The target was the rubredoxin-like domain-containing protein from Flavonifractor sp. An306, or possibly one domain of it.

Target sequence: MVLVCDHCHFLFSSAAQPEQCPDCGKMAVRAATEEEVREFEQNNQERSPWEIVHVPDFGQAVMNRPDYFTFDLPISAFDLPDDIVMEVSVDYTRSEEQPIYLANVWARVKDSDSKHFLFSPAIPADEDAARCIVEYLNEDDKFKRLMECFALDVARSFE

Starting minibinder: SRKKYYQQIFEYYYENYPEDFEDVFGEYTLDELLDLSADEQNDLLDDYYKKYSQHRIDVHDALN

Backbone model:
Amino acid sequence: MVLVCDHCHFLFSSAAQPEQCPDCGKMAVRAATEEEVREFEQNNQERSPWEIVHVPDFGQAVMNRPDYFTFDLPISAFDLPDDIVMEVSVDYTRSEEQPIYLANVWARVKDSDSKHFLFSPAIPADEDAARCIVEYLNEDDKFKRLMECFALDVARSFE
Amino acid sequence: SRKKYYQQIFEYYYENYPEDFEDVFGEYTLDELLDLSADEQNDLLDDYYKKYSQHRIDVHDALN
Repeated sequence: MVLVCDHCHFLFSSAAQPEQCPDCGKMAVRAATEEEVREFEQNNQERSPWEIVHVPDFGQAVMNRPDYFTFDLPISAFDLPDDIVMEVSVDYTRSEEQPIYLANVWARVKDSDSKHFLFSPAIPADEDAARCIVEYLNEDDKFKRLMECFALDVARSFE
Repeated sequence: SRKKYYQQIFEYYYENYPEDFEDVFGEYTLDELLDLSADEQNDLLDDYYKKYSQHRIDVHDALN
């Protein structure tokens, strides 16, 4: 069913109505009206799965060491049937010579012992490194394809 | 199966990228690679993808 938060106006789809908005955390979730359902459906026709996946609050996720953060990416983003969550890990440095981050990108099944290398992009630098890097990855075809390949490997490991 | 799937991956790199295969896996024959544990195989593939990340995409395109 399609749902909306009255506080932040986030439109989303869920099998069950949560008490808290998945975007802002407020207890303001209600069923969407027919007009809001049409808006949600129009938005989804124009967006890739990557644009629907929430980017975590990196301020909380990266505080255990500098120049490192993680975010979650559910395997269902690739139309694979499971509740498996993949964890993407990024370590990075700011280049001294150019306005770029040099990053290493890894993935694993969340809470597993093994993470696997994906690639090492050079990303145009901005003030908020974690947000800048995730926004870049959300638009990067190589990252999207590598994550798709990794998700398929994960799915085949459970067959 | 997982074993058969990994066999297809290593065979693909062996047949299609022999120089790159030798660069990373050269101390092993193909049969020796296929007999390694899953953890050992994954460690070697991580080393391979640090140099040849595009090949992960290429093999998935070829097998699917």

All the structures and binding outcomes here were computed, and none was measured.

The first mutant combined Y49F and I57V. Tyr49, in the binder's fourth helix, had rested on the target's Phe117, while Ile57, in the fifth, lay against the target's Arg145 and Leu146. The pair was predicted to strongly disfavor complex formation, and no reliable binding arrangement emerged. Each change trimmed very little, a hydroxyl in one case and a methyl in the other, so at least one of these sites may need a close fit.

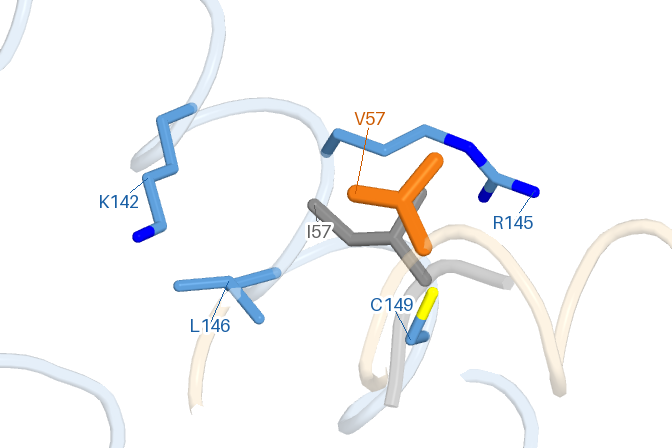
An overlay shows I57V near the target's Lys142, Arg145, Leu146 and Cys149, with the old side chain gray, the new one orange and target residues blue. In every panel, a dashed line is a polar contact in that particular model; the discussion ignores those that don't recur across predictions.

Next came I57K alone, replacing the binder side chain that lay on the target's Arg145 and Leu146. This was expected to weaken the complex greatly, and the model could not place the binder with confidence. Lysine probably suited neither neighbor, bringing a charge to a greasy leucine and a like charge to an arginine.

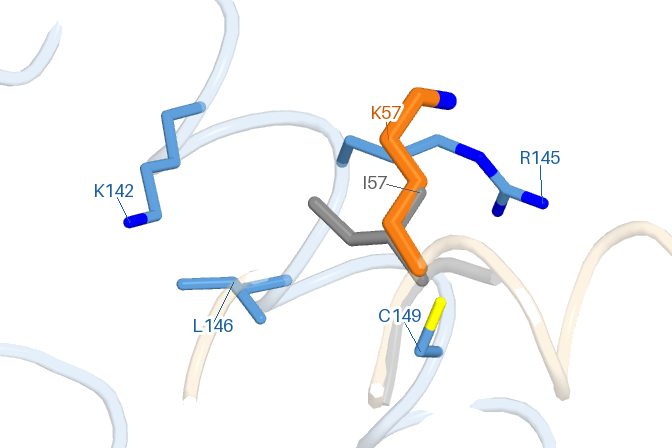
An overlay shows I57K among the target's Lys142, Arg145, Leu146 and Cys149.

D46Y and D61S altered two acidic binder residues. Asp46, in the fourth helix, had hydrogen-bonded to the backbone of the target's Phe117, and Asp61, in the fifth, had formed a salt bridge with the target's Arg145. Judged against the running best, still the starting design, the mutant's predicted hold was far looser, with no dependable pose. Tyrosine may have been too bulky so near the target's backbone, and serine could not supply a salt bridge. Either could account for the loss.

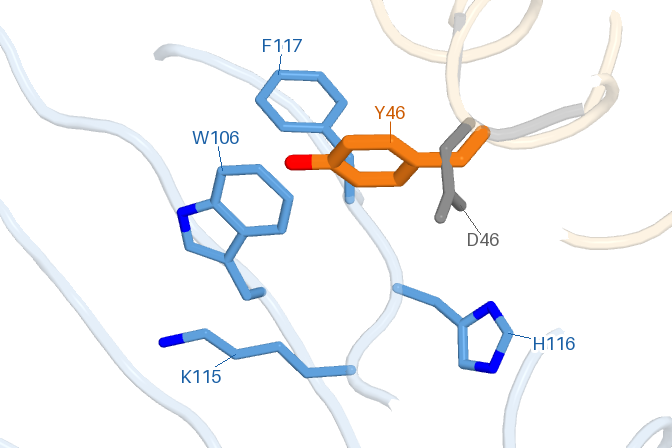
An overlay shows D46Y beside the target's Trp106, Lys115, His116 and Phe117.

Y5N was paired with D39S. Tyr5, in the binder's first helix, had hydrogen-bonded to the target's Asp153 and leaned on both it and Arg156. The binder's Asp39, in the fourth helix, had no lasting contact. Modeling suggested that the binder gained a great deal of affinity, and this mutant became the running best. Asn5 kept the bond to Asp153 and the contact with Arg156, while Ser39 stayed clear of the target. A compact amide may fit that charged pair better than a ring, though removing the charge at position 39 could also have helped.

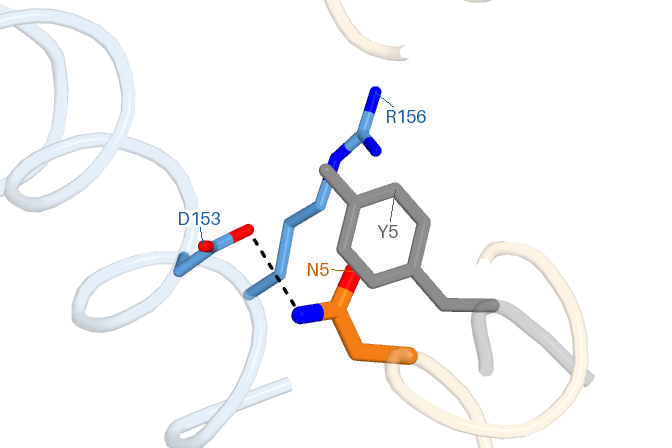
Y5N is shown with the target's Asp153 and Arg156.

H60L changed a histidine in the binder's fifth helix that had sat on the target's Cys149, hydrogen-bonding to its backbone and to Asp153. The change likely disfavored complex formation by a wide margin, and it left the binder without a convincing pose. Leucine offers similar bulk but no hydrogen bonds, which suggested that the polar ring did more than fill space.

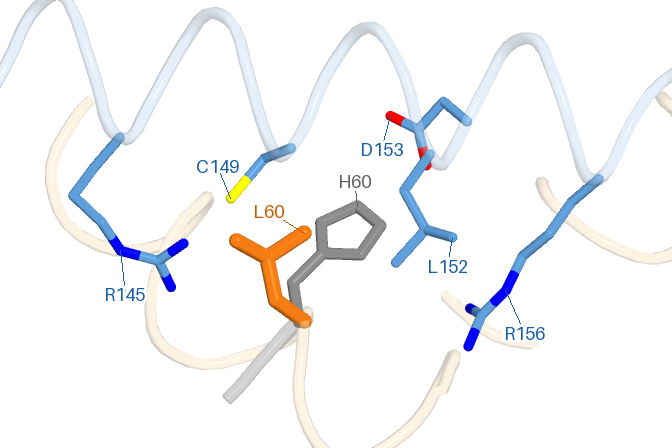
An overlay shows H60L near the target's Arg145, Cys149, Leu152, Asp153 and Arg156.

D46N swapped an acid for its amide where the binder touched the target's Phe117 and bonded to its backbone. This was expected to strengthen the complex, and it was carried into the running best. Asn46 hydrogen-bonded to the backbones of the target's Lys115 and Phe117 and nestled against Trp106, His116 and Phe117. The binder's Arg2 and Asn42 also gained bonds, to the target's Ser114 and Lys115 backbone respectively. An amide can donate as well as accept hydrogen bonds, which probably suited this exposed strand, and a neutral group should sit more comfortably among aromatic rings.

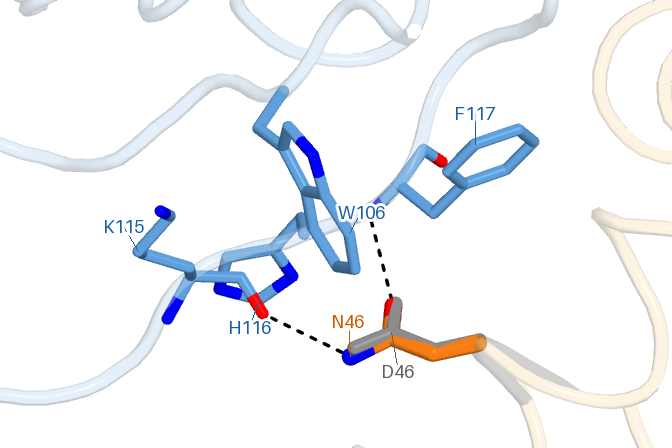
An overlay shows D46N against the target's Trp106, Lys115, His116 and Phe117.

S53P targeted a serine in the binder's fifth helix that had touched the target's Phe119 and hydrogen-bonded to Lys142. Against the running best, the mutant's computed hold was looser. Pro53 only grazed the target's Leu118 and Leu146, although the binder's Ser1 picked up a backbone bond with the target's Glu159. Proline lacks serine's hydroxyl and can strain a helix, and either might explain the setback.

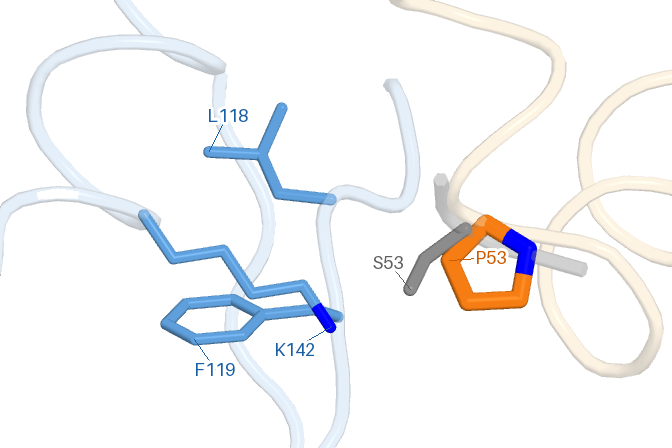
S53P is shown with the target's Leu118, Phe119 and Lys142.

Y49W and Q54E changed two binder residues with only faint contacts, Tyr49 with the target's Phe117 and Gln54, in the fifth helix, with its Lys142. The modeling indicated that the binder lost affinity. Trp49 settled on the target's His116, and Glu54 found no steady partner. The binder's Ser1 bonded to the target's Glu159, and its Arg2 traded a hydrogen bond to Ser114 for packing there and a salt bridge with Asp113. However, the binder's Ser53 and Arg56 lost their respective contacts with the target's Phe119 and Phe117 backbone. The larger ring may have nudged the binder off that strand, though neither change was tested alone.

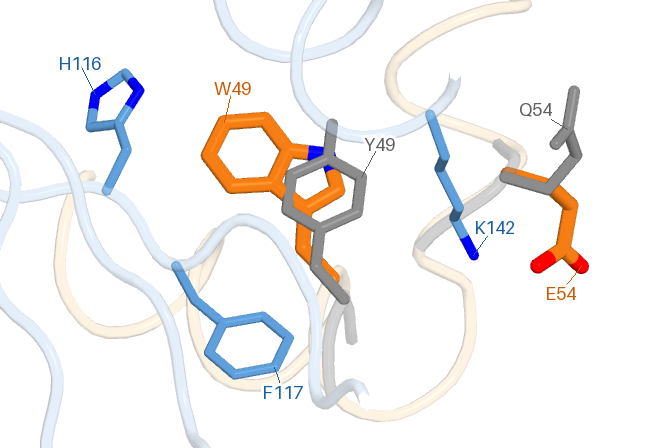
Y49W and Q54E are shown with the target's His116, Phe117 and Lys142.

Another mutant joined Y49W to R2Q. The binder's Tyr49 had brushed the target's Phe117, and Arg2, in its first helix, had hydrogen-bonded to the target's Ser114. The combination was predicted to disfavor complex formation heavily, and no trustworthy pose was found. Tryptophan had now appeared in two losing mutants, casting suspicion on its bulk, but losing arginine's reach and charge may have contributed.

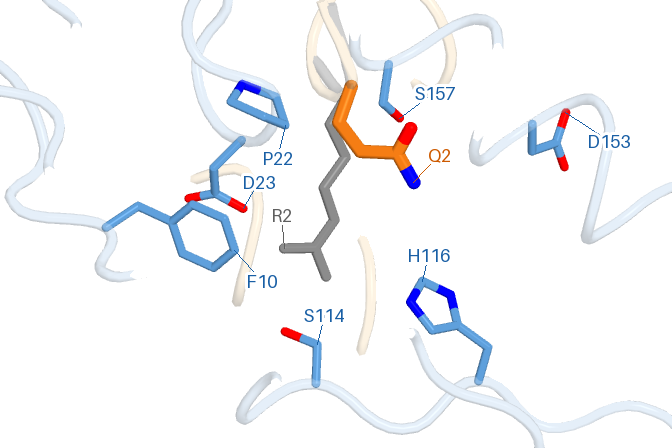
An overlay shows R2Q with nearby target residues, including Asp23, Ser114, His116 and Asp153.

K3V and N42L each introduced a hydrophobic side chain. The binder's Lys3, in the first helix, had no regular partner, whereas its Asn42, in the fourth, had hydrogen-bonded to the target's His116 and Lys115 backbone. The complex was expected to be much weaker. Val3 made no lasting contact, and Leu42 lay on the target's Ser114 and His116. The whole binder shifted, its Arg2 losing the target's Ser114 and its Arg56 losing a salt bridge with the target's Asp153. Leucine may have been too large for this polar edge, although valine could have unsettled the first helix.

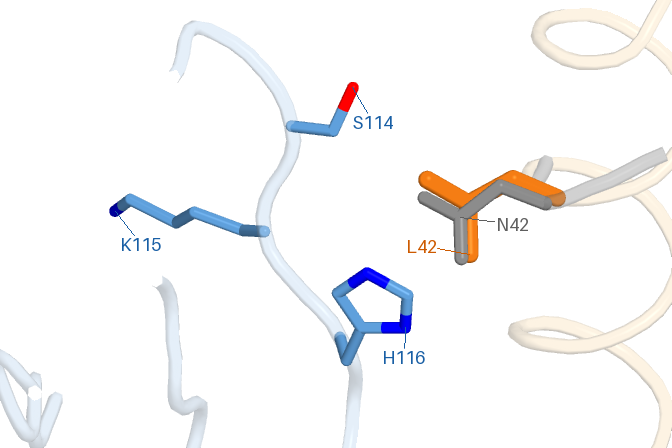
N42L is shown with the target's Ser114, Lys115 and His116.

N5F was then combined with H60L. In the running best, the binder's Asn5 hydrogen-bonded to the target's Asp153 and Arg156, and its His60 rested on the target's Cys149 and Leu152. By comparison, the mutant's predicted hold was far looser, and its placement was uncertain. Both changes removed polar groups near a charged patch. Since H60L had already fared badly alone, this said little about phenylalanine.

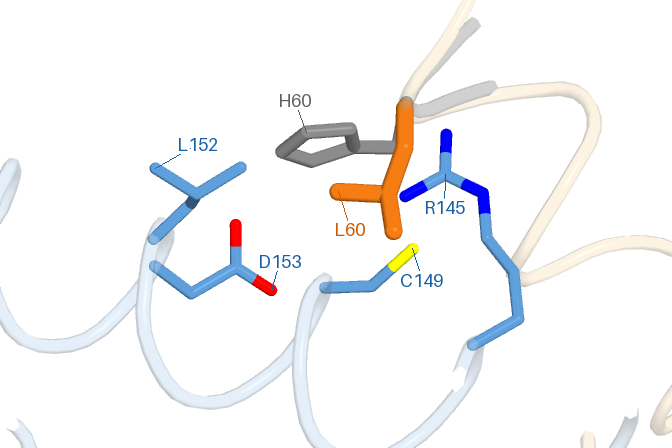
An overlay shows H60L beside the target's Arg145, Cys149, Leu152 and Asp153.

N5D and S39H altered the binder's Asn5, which bonded to the target's Asp153 and Arg156, and its Ser39, which had no stable contact. Modeling suggested a large loss of affinity. Asp5 formed a salt bridge with Arg156 but no longer bonded to Asp153, while His39 skimmed the target's Ser114. The binder's Asn64 gained a bond to Arg156, but its Arg2, Asn46 and Arg56 lost contacts with the target's Ser114, His116 and Asp153, respectively. Repulsion from Asp153 may have outweighed the new salt bridge, though histidine's share was unknown.

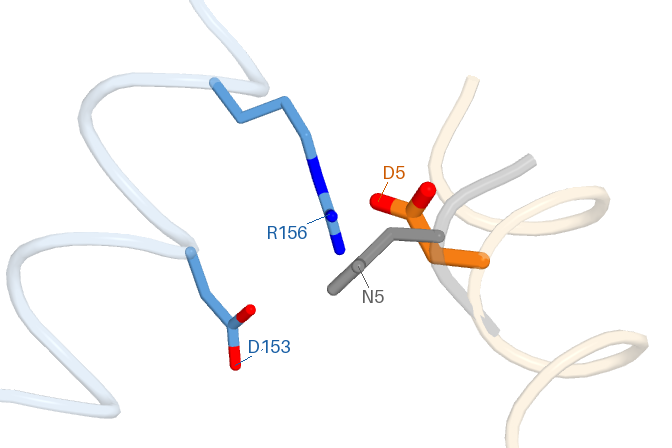
N5D is shown with the target's Asp153 and Arg156.

N5Y and N46D restored two starting residues. The binder's Asn5 had bonded to the target's Asp153 and Arg156, and its Asn46 had engaged the target's Trp106 and the strand from Lys115 to Phe117. Together the reversions likely made complex formation far less favorable. Tyr5 resumed its original contacts, and Asp46 held only Phe117. The binder's Asn64 bonded to Arg156, while its Arg2 let go of the target's Ser114. Ser39 was still present, so it evidently could not sustain the earlier gains without the two asparagines.

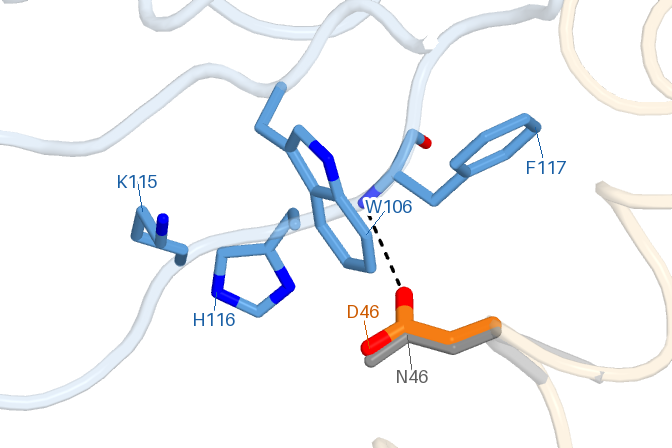
An overlay shows N46D near the target's Trp106, Lys115, His116 and Phe117.

N42T came with Q54E. The binder's Asn42 had bonded to the target's His116 and Lys115 backbone, and its Gln54 had only just reached the target's Lys142. The pair was expected to strengthen the complex, and both changes entered the running best. Thr42 packed against His116, and Glu54 lay along Lys142 in a salt bridge. The binder's Ser1 gained the backbone bond to the target's Glu159, while its Arg2 lost the bond to Ser114. The charge pairing was a plausible source of the gain, but it had not formed alongside Trp49, so it seemed to depend on context, and threonine may deserve some credit.

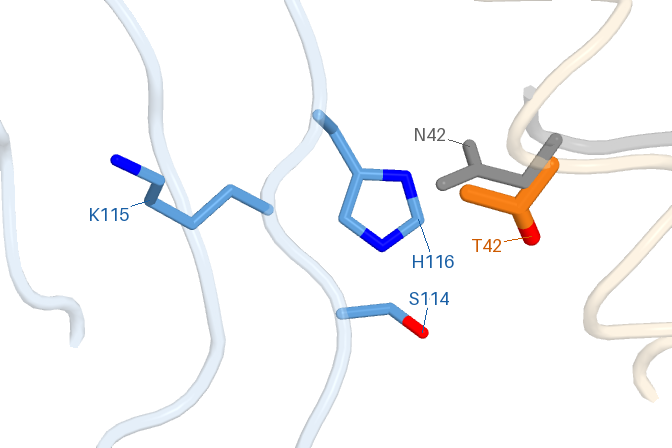
N42T is shown with the target's Ser114, Lys115 and His116.

D23E was paired with S53P. Asp23, in the binder's second helix, had no steady contact, while its Ser53 touched the target's Phe119 and bonded to Lys142. Judged against the new running best, the computed hold was much looser. Neither new residue engaged the target consistently, the binder moved, and its Asp61 lost the salt bridge with the target's Arg145. Proline was the likelier cause, having already scored a predicted loss alone.

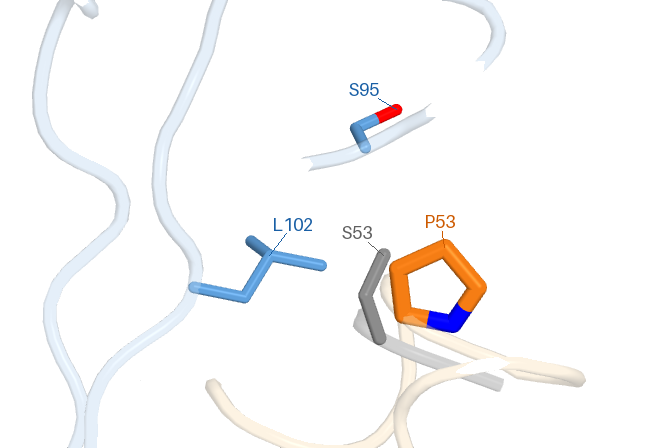
An overlay shows S53P with the target's Ser95 and Leu102.

E54Q and H60L changed two residues in the binder's fifth helix, Glu54, which paired with the target's Lys142, and His60, which rested on its Cys149 and Leu152. In the model, the binder lost much of its affinity. Gln54 had no persistent contact, while Leu60 touched the same two residues as histidine had. The lost salt bridge probably mattered, but all three mutants carrying Leu60 had fared poorly, suggesting that hydrophobic contact there was not enough.

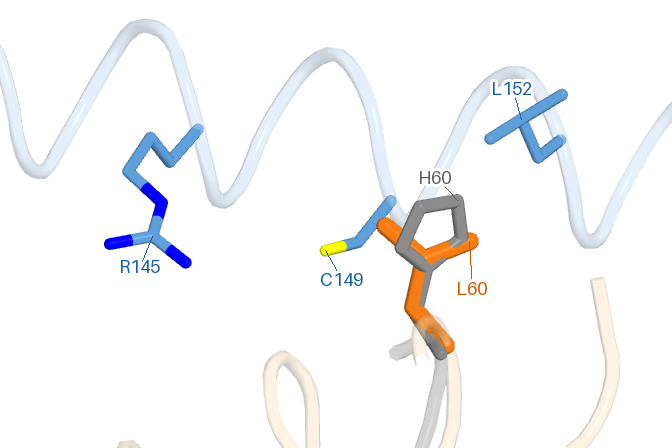
H60L is shown with the target's Arg145, Cys149 and Leu152.

S39P and K50D both lay in the binder's fourth helix. Ser39 had lightly touched the target's Ser114, and Lys50 had stretched across the target's Trp106 and Phe117. The changes were predicted to disfavor complex formation strongly. Pro39 made no steady contact, and Asp50 only brushed Phe117. Lysine's long chain and positive tip suit aromatic faces, and a short acid offers neither, though proline may also have disturbed the helix.

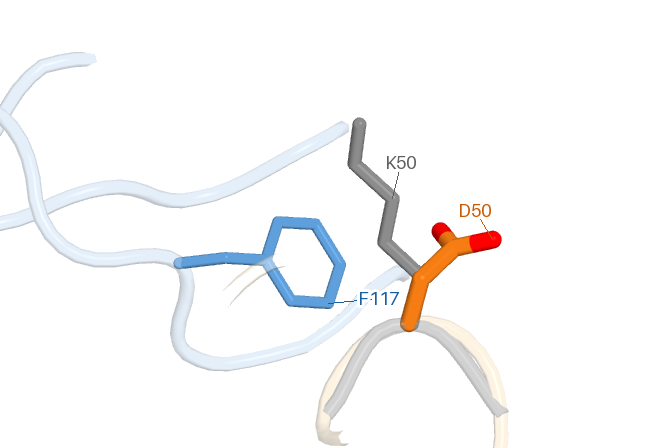
An overlay shows K50D beside the target's Phe117.

N5K and N46I replaced two binder amides. Asn5 had touched and bonded to the target's Arg156, while Asn46 had packed on the target's Trp106, His116 and Phe117 and bonded to the backbones of Lys115 and Phe117. The mutant was expected to form a far weaker complex, and it yielded no credible pose. Lysine may have been repelled by Arg156, and isoleucine's side chain could not hydrogen-bond to the strand. The two effects could not be separated.

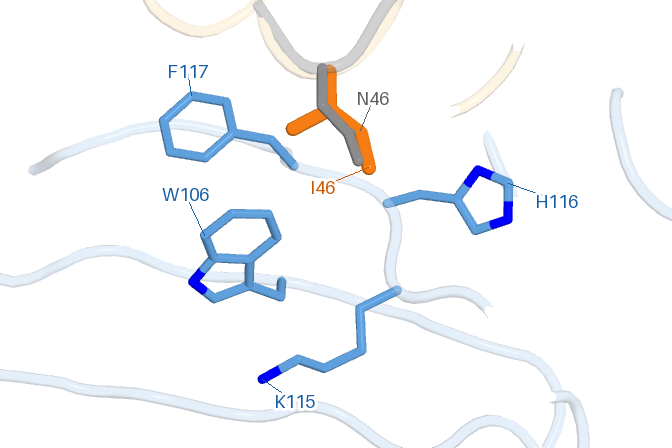
An overlay shows N46I near the target's Trp106, Lys115, His116 and Phe117.

N5E was tried with I57K. The binder's Asn5 had engaged the target's Arg156, and its Ile57 had covered the target's Arg145, Leu146 and Cys149. Against the running best, the predicted hold was far looser, again without a settled pose. Lys57 had been poorly tolerated alone and could explain this, although glutamate might also have been repelled by the target's Asp153.

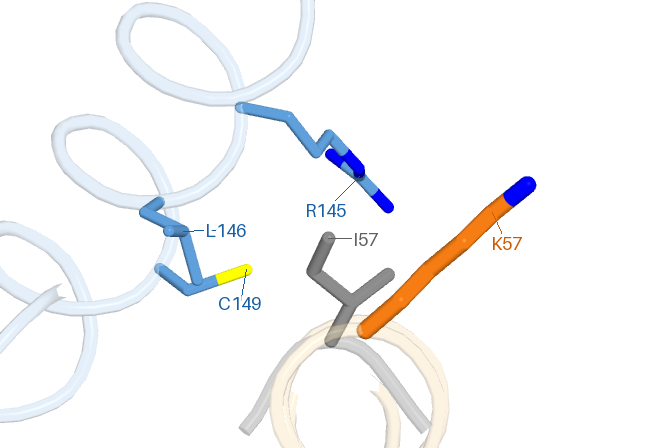
An overlay shows I57K with the target's Arg145, Leu146 and Cys149.

The best design overall carried Y5N, D39S, N42T, D46N and Q54E. It was predicted to bind far better than the starting design, and its interface was modeled with confidence.

Final minibinder: SRKKNYQQIFEYYYENYPEDFEDVFGEYTLDELLDLSASEQTDLLNDYYKKYSEHRIDVHDALN

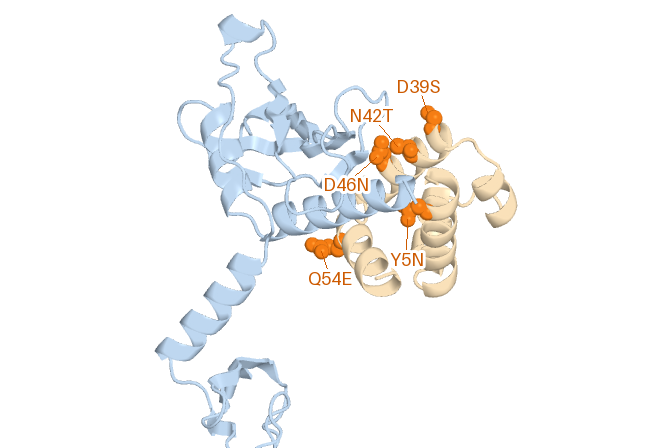
The final complex is shown with the target pale blue, the binder pale orange and the side chains that differ from the start as orange spheres.

The predictions favored a binder that gripped two neighboring surfaces. Along the target's strand, binder position 46 wanted a neutral amide to bond to the backbones of Lys115 and Phe117, the clearest gain from a single change. The best design also placed a small threonine at 42 against the target's His116, kept a long lysine at 50 across Trp106 and Phe117, and retained tyrosine at 49.

On the target's helical face, the predictions favored serine at binder position 53 and glutamate at 54 for Lys142, isoleucine at 57 over Leu146, histidine at 60 on Cys149 and Leu152, and a compact, neutral asparagine at 5 beside Arg156. The binder's Arg56 and Asp61 supplied salt bridges to the target's Asp153 and Arg145.

The changes most clearly to avoid were proline at binder position 53, lysine at 57 and leucine at 60, each unfavorable alone. With less certainty, because they came in pairs, the predictions also argued against charges or rings at 5, leucine at 42, tyrosine or isoleucine at 46, tryptophan at 49 and an acid at 50.